How does a small helical protein grip a surface made mostly of loops? The site on this CENP-V/GFA domain-containing protein from Alphaproteobacteria mixes nonpolar side chains and exposed backbone with arginines and acidic residues, so a binder must cover the nonpolar parts without stranding charges away from water. Every structure and binding effect here is inferred by computation, not observed in an experiment.

Target sequence: MSESWSGGCQCGAIRYRFTRRPAGAHVCHCRMCQKAFGGFYAPLVGARSEYFEVTRGAIATFSSSDLVERGFCRDCGTPLTFAYKSGSGISVAIGSLDHPEDFPPLDQHGVESRLPFVNGIGHLPDLPATEDEDPATAEAIRQSNHQHPDRDTAEWPPGGR

Starting 63-residue minibinder: GPLTEDEFDEFLNLAQDFYIANNAGDKEGMREVLETLERDFPQEADSPYMQQIRKVYAEALAQ

Folding the sequences together gives this model.
């Protein structure tokens, strides 16, 4: 029986899977990764391309440089993939996997561009959980959540379109 | 000899399992994975990955 590690974009238009456990989870702090993800760094994990398949939709791409192609969902903007154009591997955004908790990063790249406050995030004050501070708003968000679930679905949204 | 790509991927998968156990507070699981890493991957004994794993384990025991 094959195992699979699945993921996709927020809106559910793109789904993918790996047929072999992705390896080498890491974060990259380079400026290109910061911009591509709209965040402090890009968390990535990957495998050989032969173990990666798109199971719903088609990933939109752009040339990040002459050497690198980045994939995303055209409908919702979720960053999805990173690949060297001449390479045999592909990486995904760890946050786009159904179970990102299974991929703690093992090392860091692009450290010359690491933002100076990244190492201190864990020391920021924690505010109360949203459901404790404003339960009515938390319920309204939950009731109207358009995010695809953390599993494969036969169709999405339910009932199709 | 040096690890093949498949053997290095296996090493990295065990490293991930160590951190998953740490995140769960599973000190016995951390110990078991660390012992497997030390036994099965002596080629990585001086690697930055093993240096960090041993440090995290020692910190977990000190809590």
């Amino acid at each position: 029986m094959s195992e699979s590690w699945s993921g996709g974009c927020q809106c559910g238009a793109i789904r993918y899977r790996f047929t072999r456990r992705p390896a080498g989870a890491h974060v990259c702090h380079c400026r290109m990764c910061q911009k591509a993800f709209g965040g402090f760094y890009a968390p990535l994990v990957g495998a050989r391309s032969e173990y990666f398949e798109v199971t719903r939709g088609a990933i939109a791409t752009f040339s990040s440089s002459d050497l690198v192609e980045r994939g995303f969902c055209r409908d919702c903007g979720t960053p999805l993939t990173f690949a060297y154009k001449s390479g045999s591997g592909i990486s995904v955004a760890i946050g786009s996997l159904d179970h990102p908790e299974d991929f703690p990063p093992l090392d860091q790249h692009g450290v010359e561009s690491r933002l100076p406050f990244v190492n201190g995030i864990g020391h920021l004050p924690d505010l109360p959980a949203t459901e404790d501070e404003d339960p009515a708003t938390a319920e309204a968000i939950r009731q109207s959540n358009h995010q695809h679930p953390d599993r494969d679905t036969a169709e999405w949204p339910p009932g199709g379109r | 000899g040096p690890l093949t790509e498949d053997e290095f991927d296996e090493f990295l998968n065990l490293a991930q399992d160590f951190y998953i156990a740490n995140n769960a507070g599973d000190k016995e699981g951390m110990r078991e994975v660390l012992e497997t890493l030390e036994r099965d991957f002596p080629q990585e004994a001086d690697s930055p990955y093993m240096q960090q794993i041993r440090k995290v384990y020692a910190e977990a025991l000190a809590q």

Each variant is made from, and compared with, the incumbent, the best design so far. All substitutions are in the binder, on its first helix unless stated otherwise.

## Variant 1: N23Y

Does N23Y loosen the binder's hold on the target?

Prediction: No, the hold is about the same. Asn23 only grazes target Pro104, while tyrosine packs against it. Aromatic rings often suit proline, but this contact brings no evident benefit, and the starting design stays.

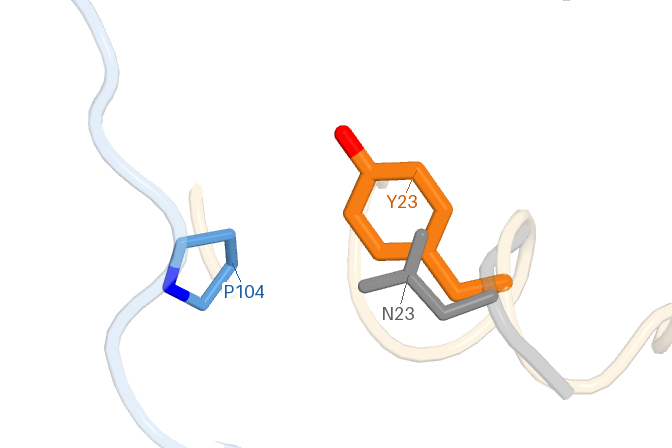
N23Y beside target Pro104, with the old side chain gray, the new one orange and target residues blue. Throughout, dashed lines are the polar contacts of just the one model drawn; the text goes by what most predictions agree on, which may be fewer bonds.

## Variant 2: N13E

Were the binder to carry N13E, how would it fare?

Prediction: Likely worse than the incumbent. Asn13 packs against target Arg21, whereas glutamate merely brushes Arg21 and Ala23, forming no salt bridge. Binder Leu12 gains target Gly24, but binder Asp9 loses Ala23. The new charge apparently fails to replace the lost packing.

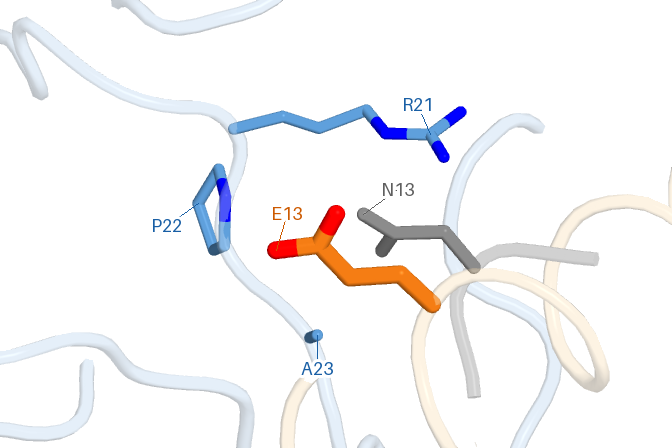
N13E with target Arg21, Pro22 and Ala23.

## Variant 3: D9R/Y19K

Would D9R/Y19K raise or lower binding?

Prediction: Lower it greatly. In the incumbent, Asp9 rests on target Ala23 and Tyr19 on target Pro104 and Leu106; the variant cannot be placed reliably on the target. Positive charges may suit these nonpolar partners poorly, though neither substitution can be blamed individually.

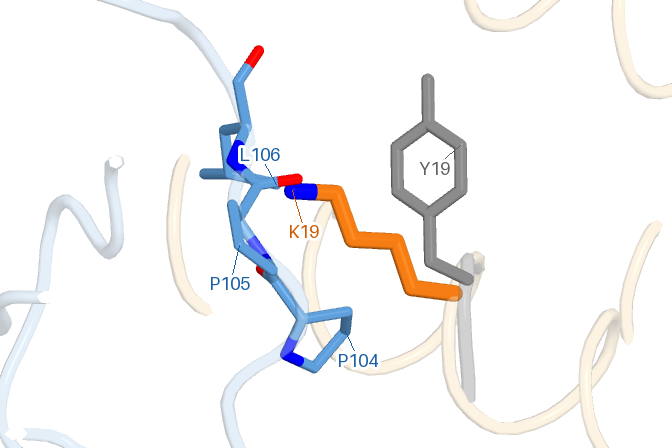
Y19K near target Pro104, Pro105 and Leu106, with the variant overlaid on the earlier design's pose.

## Variant 4: L12A

How does L12A measure up against the incumbent?

Prediction: It probably outperforms it. Leu12 packs against target Leu106, while alanine only skims Ala23, Gly24 and Leu106. Binder Tyr49 also loses Leu106, so the contacts do not explain the gain. Perhaps a small, helix-favoring residue lets the helix settle more comfortably. L12A is carried forward.

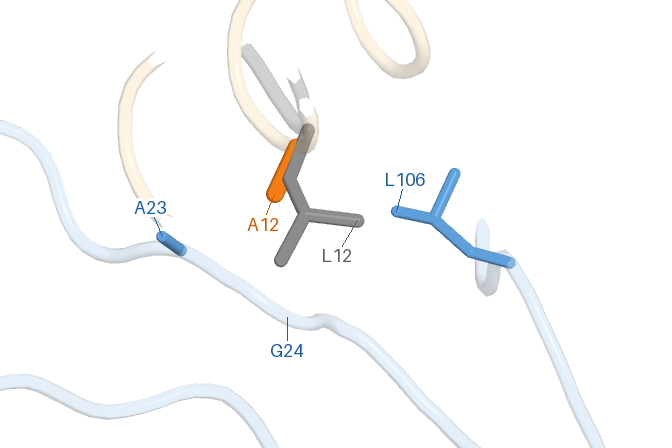
L12A with target Ala23, Gly24 and Leu106.

## Variant 5: D9W/N13D

Does D9W/N13D leave binding unchanged?

Prediction: No, binding falls sharply. Trp9 keeps aspartate's contact with target Ala23 and adds Gly46 and Ala47. Asp13 replaces packing on target Arg21 with a salt bridge and a backbone hydrogen bond. Meanwhile, binder Gln16 shifts from target Leu106 to Phe103. The added contacts look attractive and do not explain the drop.

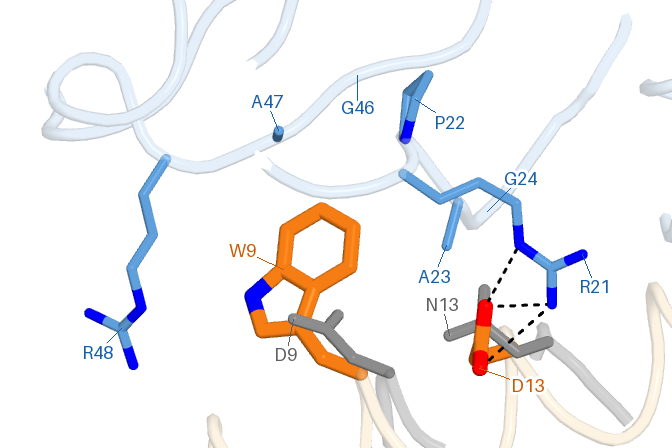
D9W/N13D with target residues including Arg21, Ala23, Gly46 and Ala47.

## Variant 6: I20R

Does I20R weaken the binder's grip?

Prediction: Yes, severely. Ile20 packs against target Asp102 and Pro104. Arginine keeps both and forms a salt bridge with Asp102, while binder Phe8 gains target Gly24. However, the new positive charge lies close to target Arg21, and repulsion plausibly outweighs those gains.

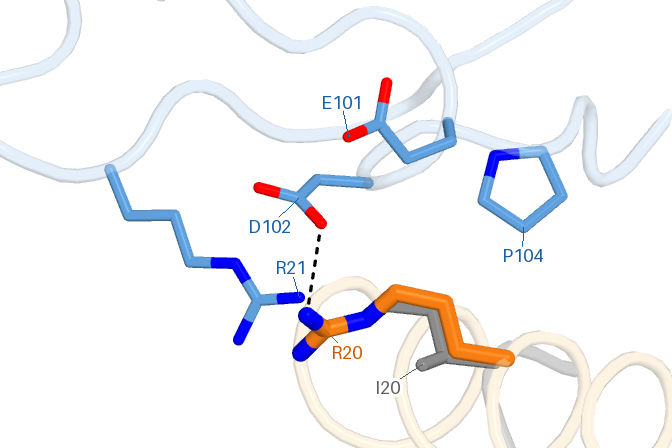
I20R with target Arg21, Glu101, Asp102 and Pro104.

## Variant 7: E5I

How would a binder carrying E5I fare?

Prediction: Likely worse than the incumbent. Glu5 forms a salt bridge with target Arg48, which isoleucine hardly reaches. Binder Tyr49 regains target Leu106, but that seems too little to repay the lost charge pair.

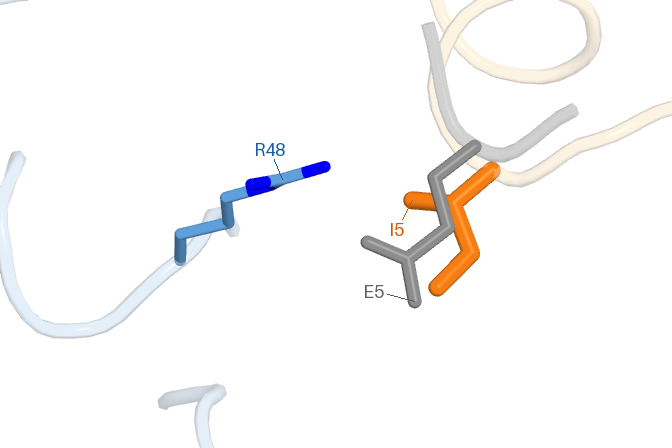
E5I beside target Arg48.

## Variant 8: Y19I

Should we expect Y19I to raise or lower binding?

Prediction: Lower it, most likely. Tyr19 spans target Pro104 and Leu106, whereas isoleucine reaches only Pro104. Although binder Phe8 picks up target Gly24, the broad ring appears to cover this patch better than a short, branched side chain.

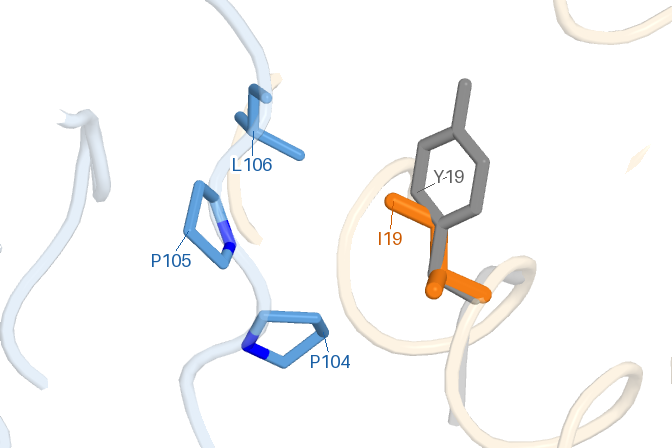
Y19I with target Pro104, Pro105 and Leu106.

## Variant 9: Y49M

How does Y49M, on the third helix, compare with the incumbent?

Prediction: It probably underperforms. Tyr49 packs against target Asp107 and hydrogen-bonds to it. Methionine, with no hydroxyl to donate, lies against Leu106 instead, and binder Asp9 loses target Ala23. Nonpolar contact seems a poor exchange for the hold on Asp107.

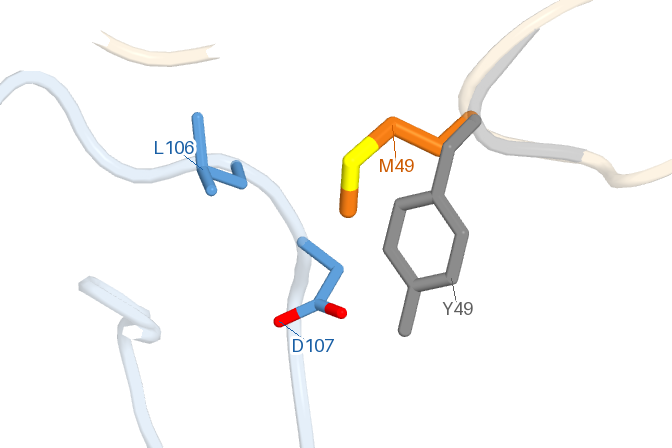
Y49M with target Leu106 and Asp107.

## Variant 10: Y49V

Is binding unchanged by Y49V?

Prediction: No, it goes down. Valine gives up tyrosine's hydrogen bond and packing, only grazing target Leu106 and Asp107, and binder Gln16 loses Leu106. As with methionine, the result suggests that tyrosine's reach and hydroxyl matter.

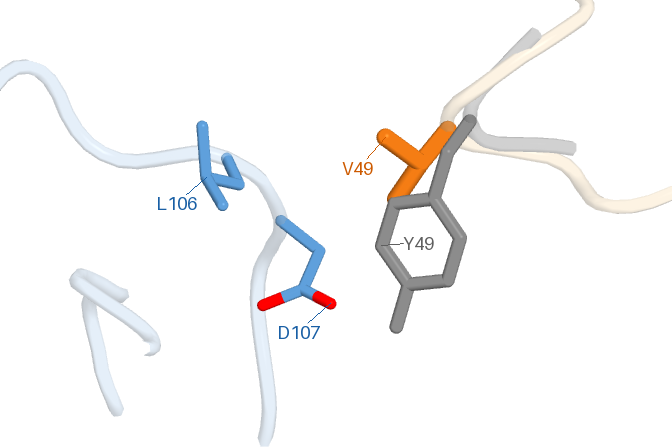
Y49V with target Leu106 and Asp107.

## Variant 11: D9Q/N23P

Does D9Q/N23P reduce the binder's hold?

Prediction: Yes, the hold weakens. Gln9 trades packing on target Ala23 for a hydrogen bond to the backbone of Arg21. Pro23 loses asparagine's light touch on target Pro104, and binder Gln16 leaves target Leu106. Proline can disrupt a helix, but this pairing cannot isolate its effect.

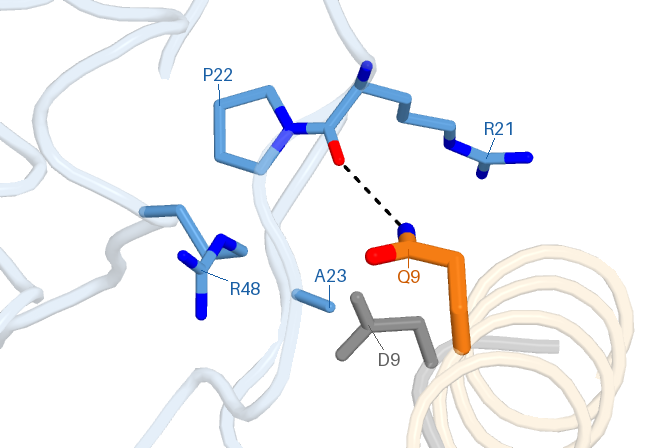
D9Q with target Arg21, Pro22, Ala23 and Arg48.

## Variant 12: D17Q

Were the binder to carry D17Q, how would it do?

Prediction: Likely worse than the incumbent. Asp17 forms a salt bridge with target Arg21, while neutral glutamine finds no lasting partner. Binder Tyr49 recovers target Leu106, yet the charge pair appears to be worth more.

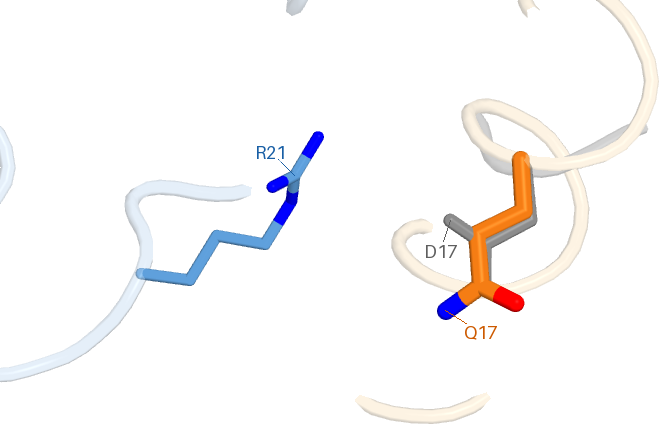
D17Q beside target Arg21.

## Variant 13: A12M/A15F

Would A12M/A15F strengthen or weaken binding?

Prediction: Weaken it greatly. Ala12 skims target Ala23, Gly24 and Leu106, and Ala15 packs against Leu106. With both enlarged, no dependable bound arrangement emerges. Crowding around Leu106 is a plausible cause, though either substitution could be responsible.

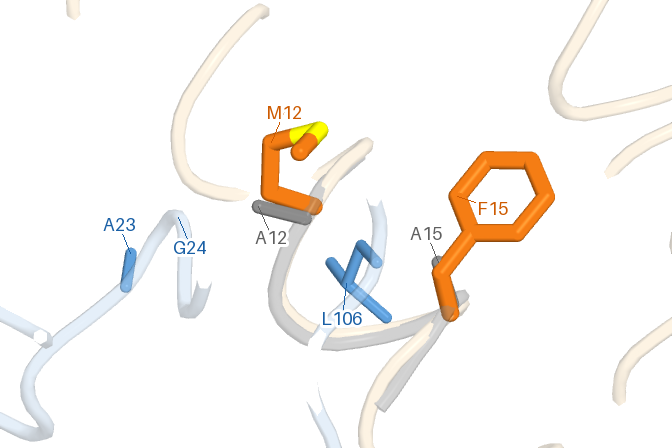
A12M/A15F with target Ala23, Gly24 and Leu106.

## Variant 14: A12F

How does A12F stand against the incumbent?

Prediction: It probably falls short. Phenylalanine turns alanine's glancing contacts with target Gly24 and Leu106 into real packing, but binder Gln16 loses Leu106. Like the original leucine, a bulky residue here may gain contact at the expense of the overall fit.

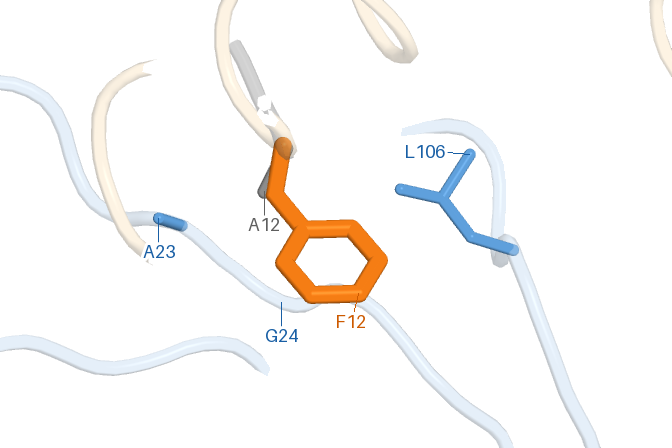
A12F with target Ala23, Gly24 and Leu106.

## Variant 15: D9Q

Does D9Q alone leave binding unchanged?

Prediction: No, binding decreases. Glutamine again swaps packing on target Ala23 for a hydrogen bond to the Arg21 backbone, and binder Gln16 again loses target Leu106. The earlier decline therefore need not depend on proline. Losing a negative charge near the target's arginines may contribute.

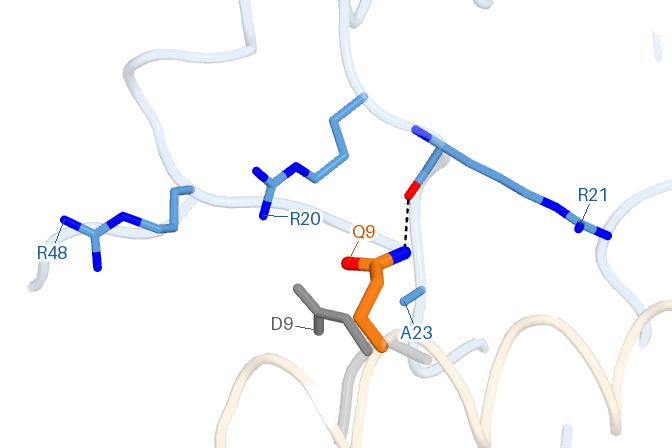
D9Q with target Arg20, Arg21, Ala23 and Arg48.

## Variant 16: N13I/Q16M

Does N13I/Q16M loosen the binder's hold?

Prediction: No, the hold becomes firmer. Ile13 keeps asparagine's packing on target Arg21 and adds Ala23. Where Gln16 meets only target Leu106, methionine covers Phe103, Pro104 and Leu106. Binder Tyr49 regains Leu106, though binder Glu5 loses its salt bridge with target Arg48. Replacing polar amides with nonpolar side chains probably suits this surface. The credit belongs to the pair, and both are carried forward.

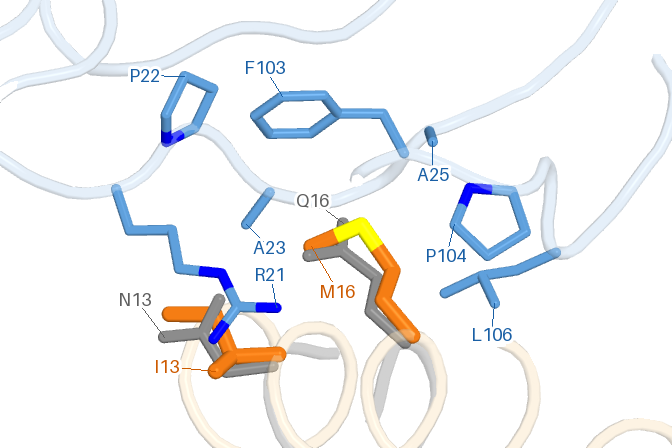
N13I/Q16M with target residues including Arg21, Ala23, Phe103, Pro104 and Leu106.

## Variant 17: A15W/D17W

How would the binder fare with A15W/D17W?

Prediction: Likely far worse than the incumbent. Ala15 sits against target Leu106 and Asp17 pairs with target Arg21, but the variant has no trustworthy placement. Added bulk and the lost salt bridge could both contribute.

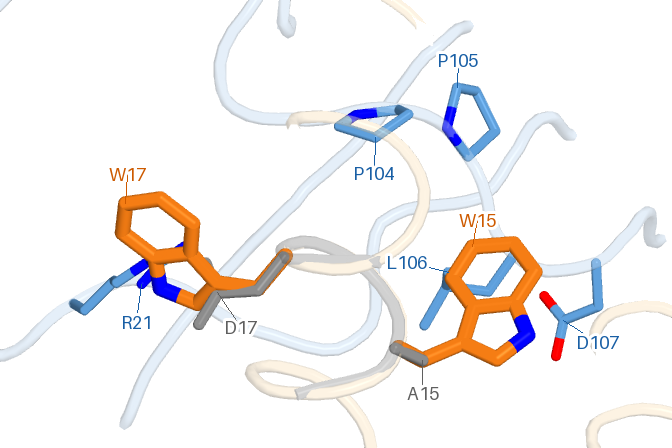
A15W/D17W near target Arg21, Pro104, Leu106 and Asp107, with the variant overlaid on the earlier design's pose.

## Variant 18: A12F

With Ile13 and Met16 in place, would A12F raise or lower binding?

Prediction: Lower it sharply. Phenylalanine again packs against target Gly24 and Leu106, which alanine only brushes, and binder Glu5 recovers its salt bridge with target Arg48. These contacts do not account for the loss, but it fits the inference that position 12 has little room.

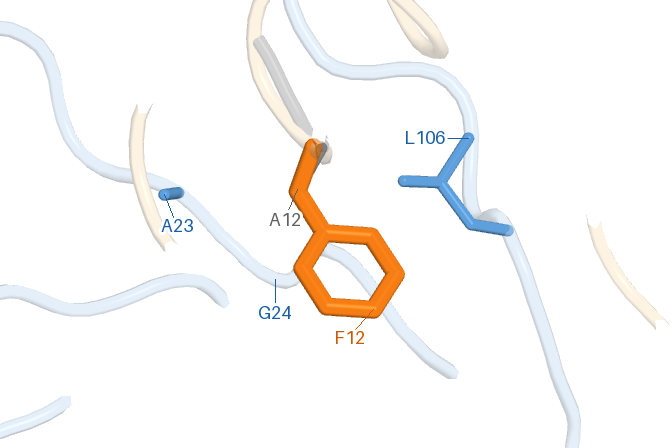
A12F with target Ala23, Gly24 and Leu106.

## What the target wants

The best design carries L12A/N13I/Q16M and is predicted to bind far better than the starting design, with a confidently modelled interface.

Final sequence: GPLTEDEFDEFAILAMDFYIANNAGDKEGMREVLETLERDFPQEADSPYMQQIRKVYAEALAQ

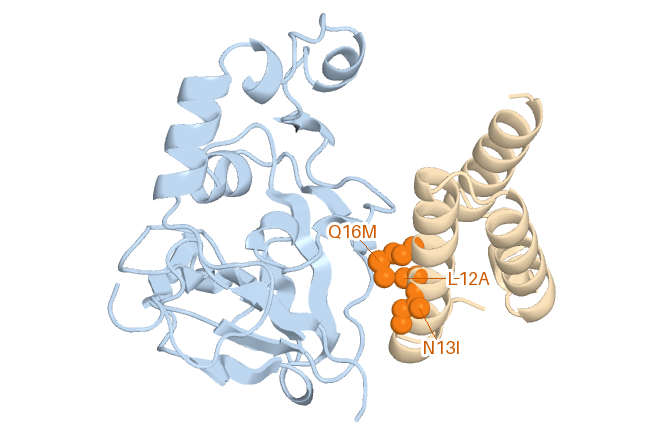
The final complex, with the target pale blue, the binder pale orange and side chains that differ from the start as orange spheres.

The predictions favor a nonpolar face on the first helix. Binder Met16, Tyr19 and Ile20 together cover the target's Asp102, Phe103, Pro104 and Leu106, while Ile13 packs against Arg21 and Ala23. Position 19 appears to need a broad ring, and position 12 a small residue. Alanine also looks the safer choice at 15, although larger residues appear there only in paired substitutions.

Around this face, the predictions favor specific polar partners: binder Asp17 for target Arg21, an acidic residue for target Arg48 (Asp6 in the final model), and the third helix's Tyr49 for target Asp107. Binder Asp9, resting on target Ala23, is preferred to every replacement tried.

They disfavor bulk at binder position 12, acidic residues at 13, a positive charge at 20 and the loss of tyrosine at 19 or 49. On this target, an extra contact does not by itself mean better predicted binding.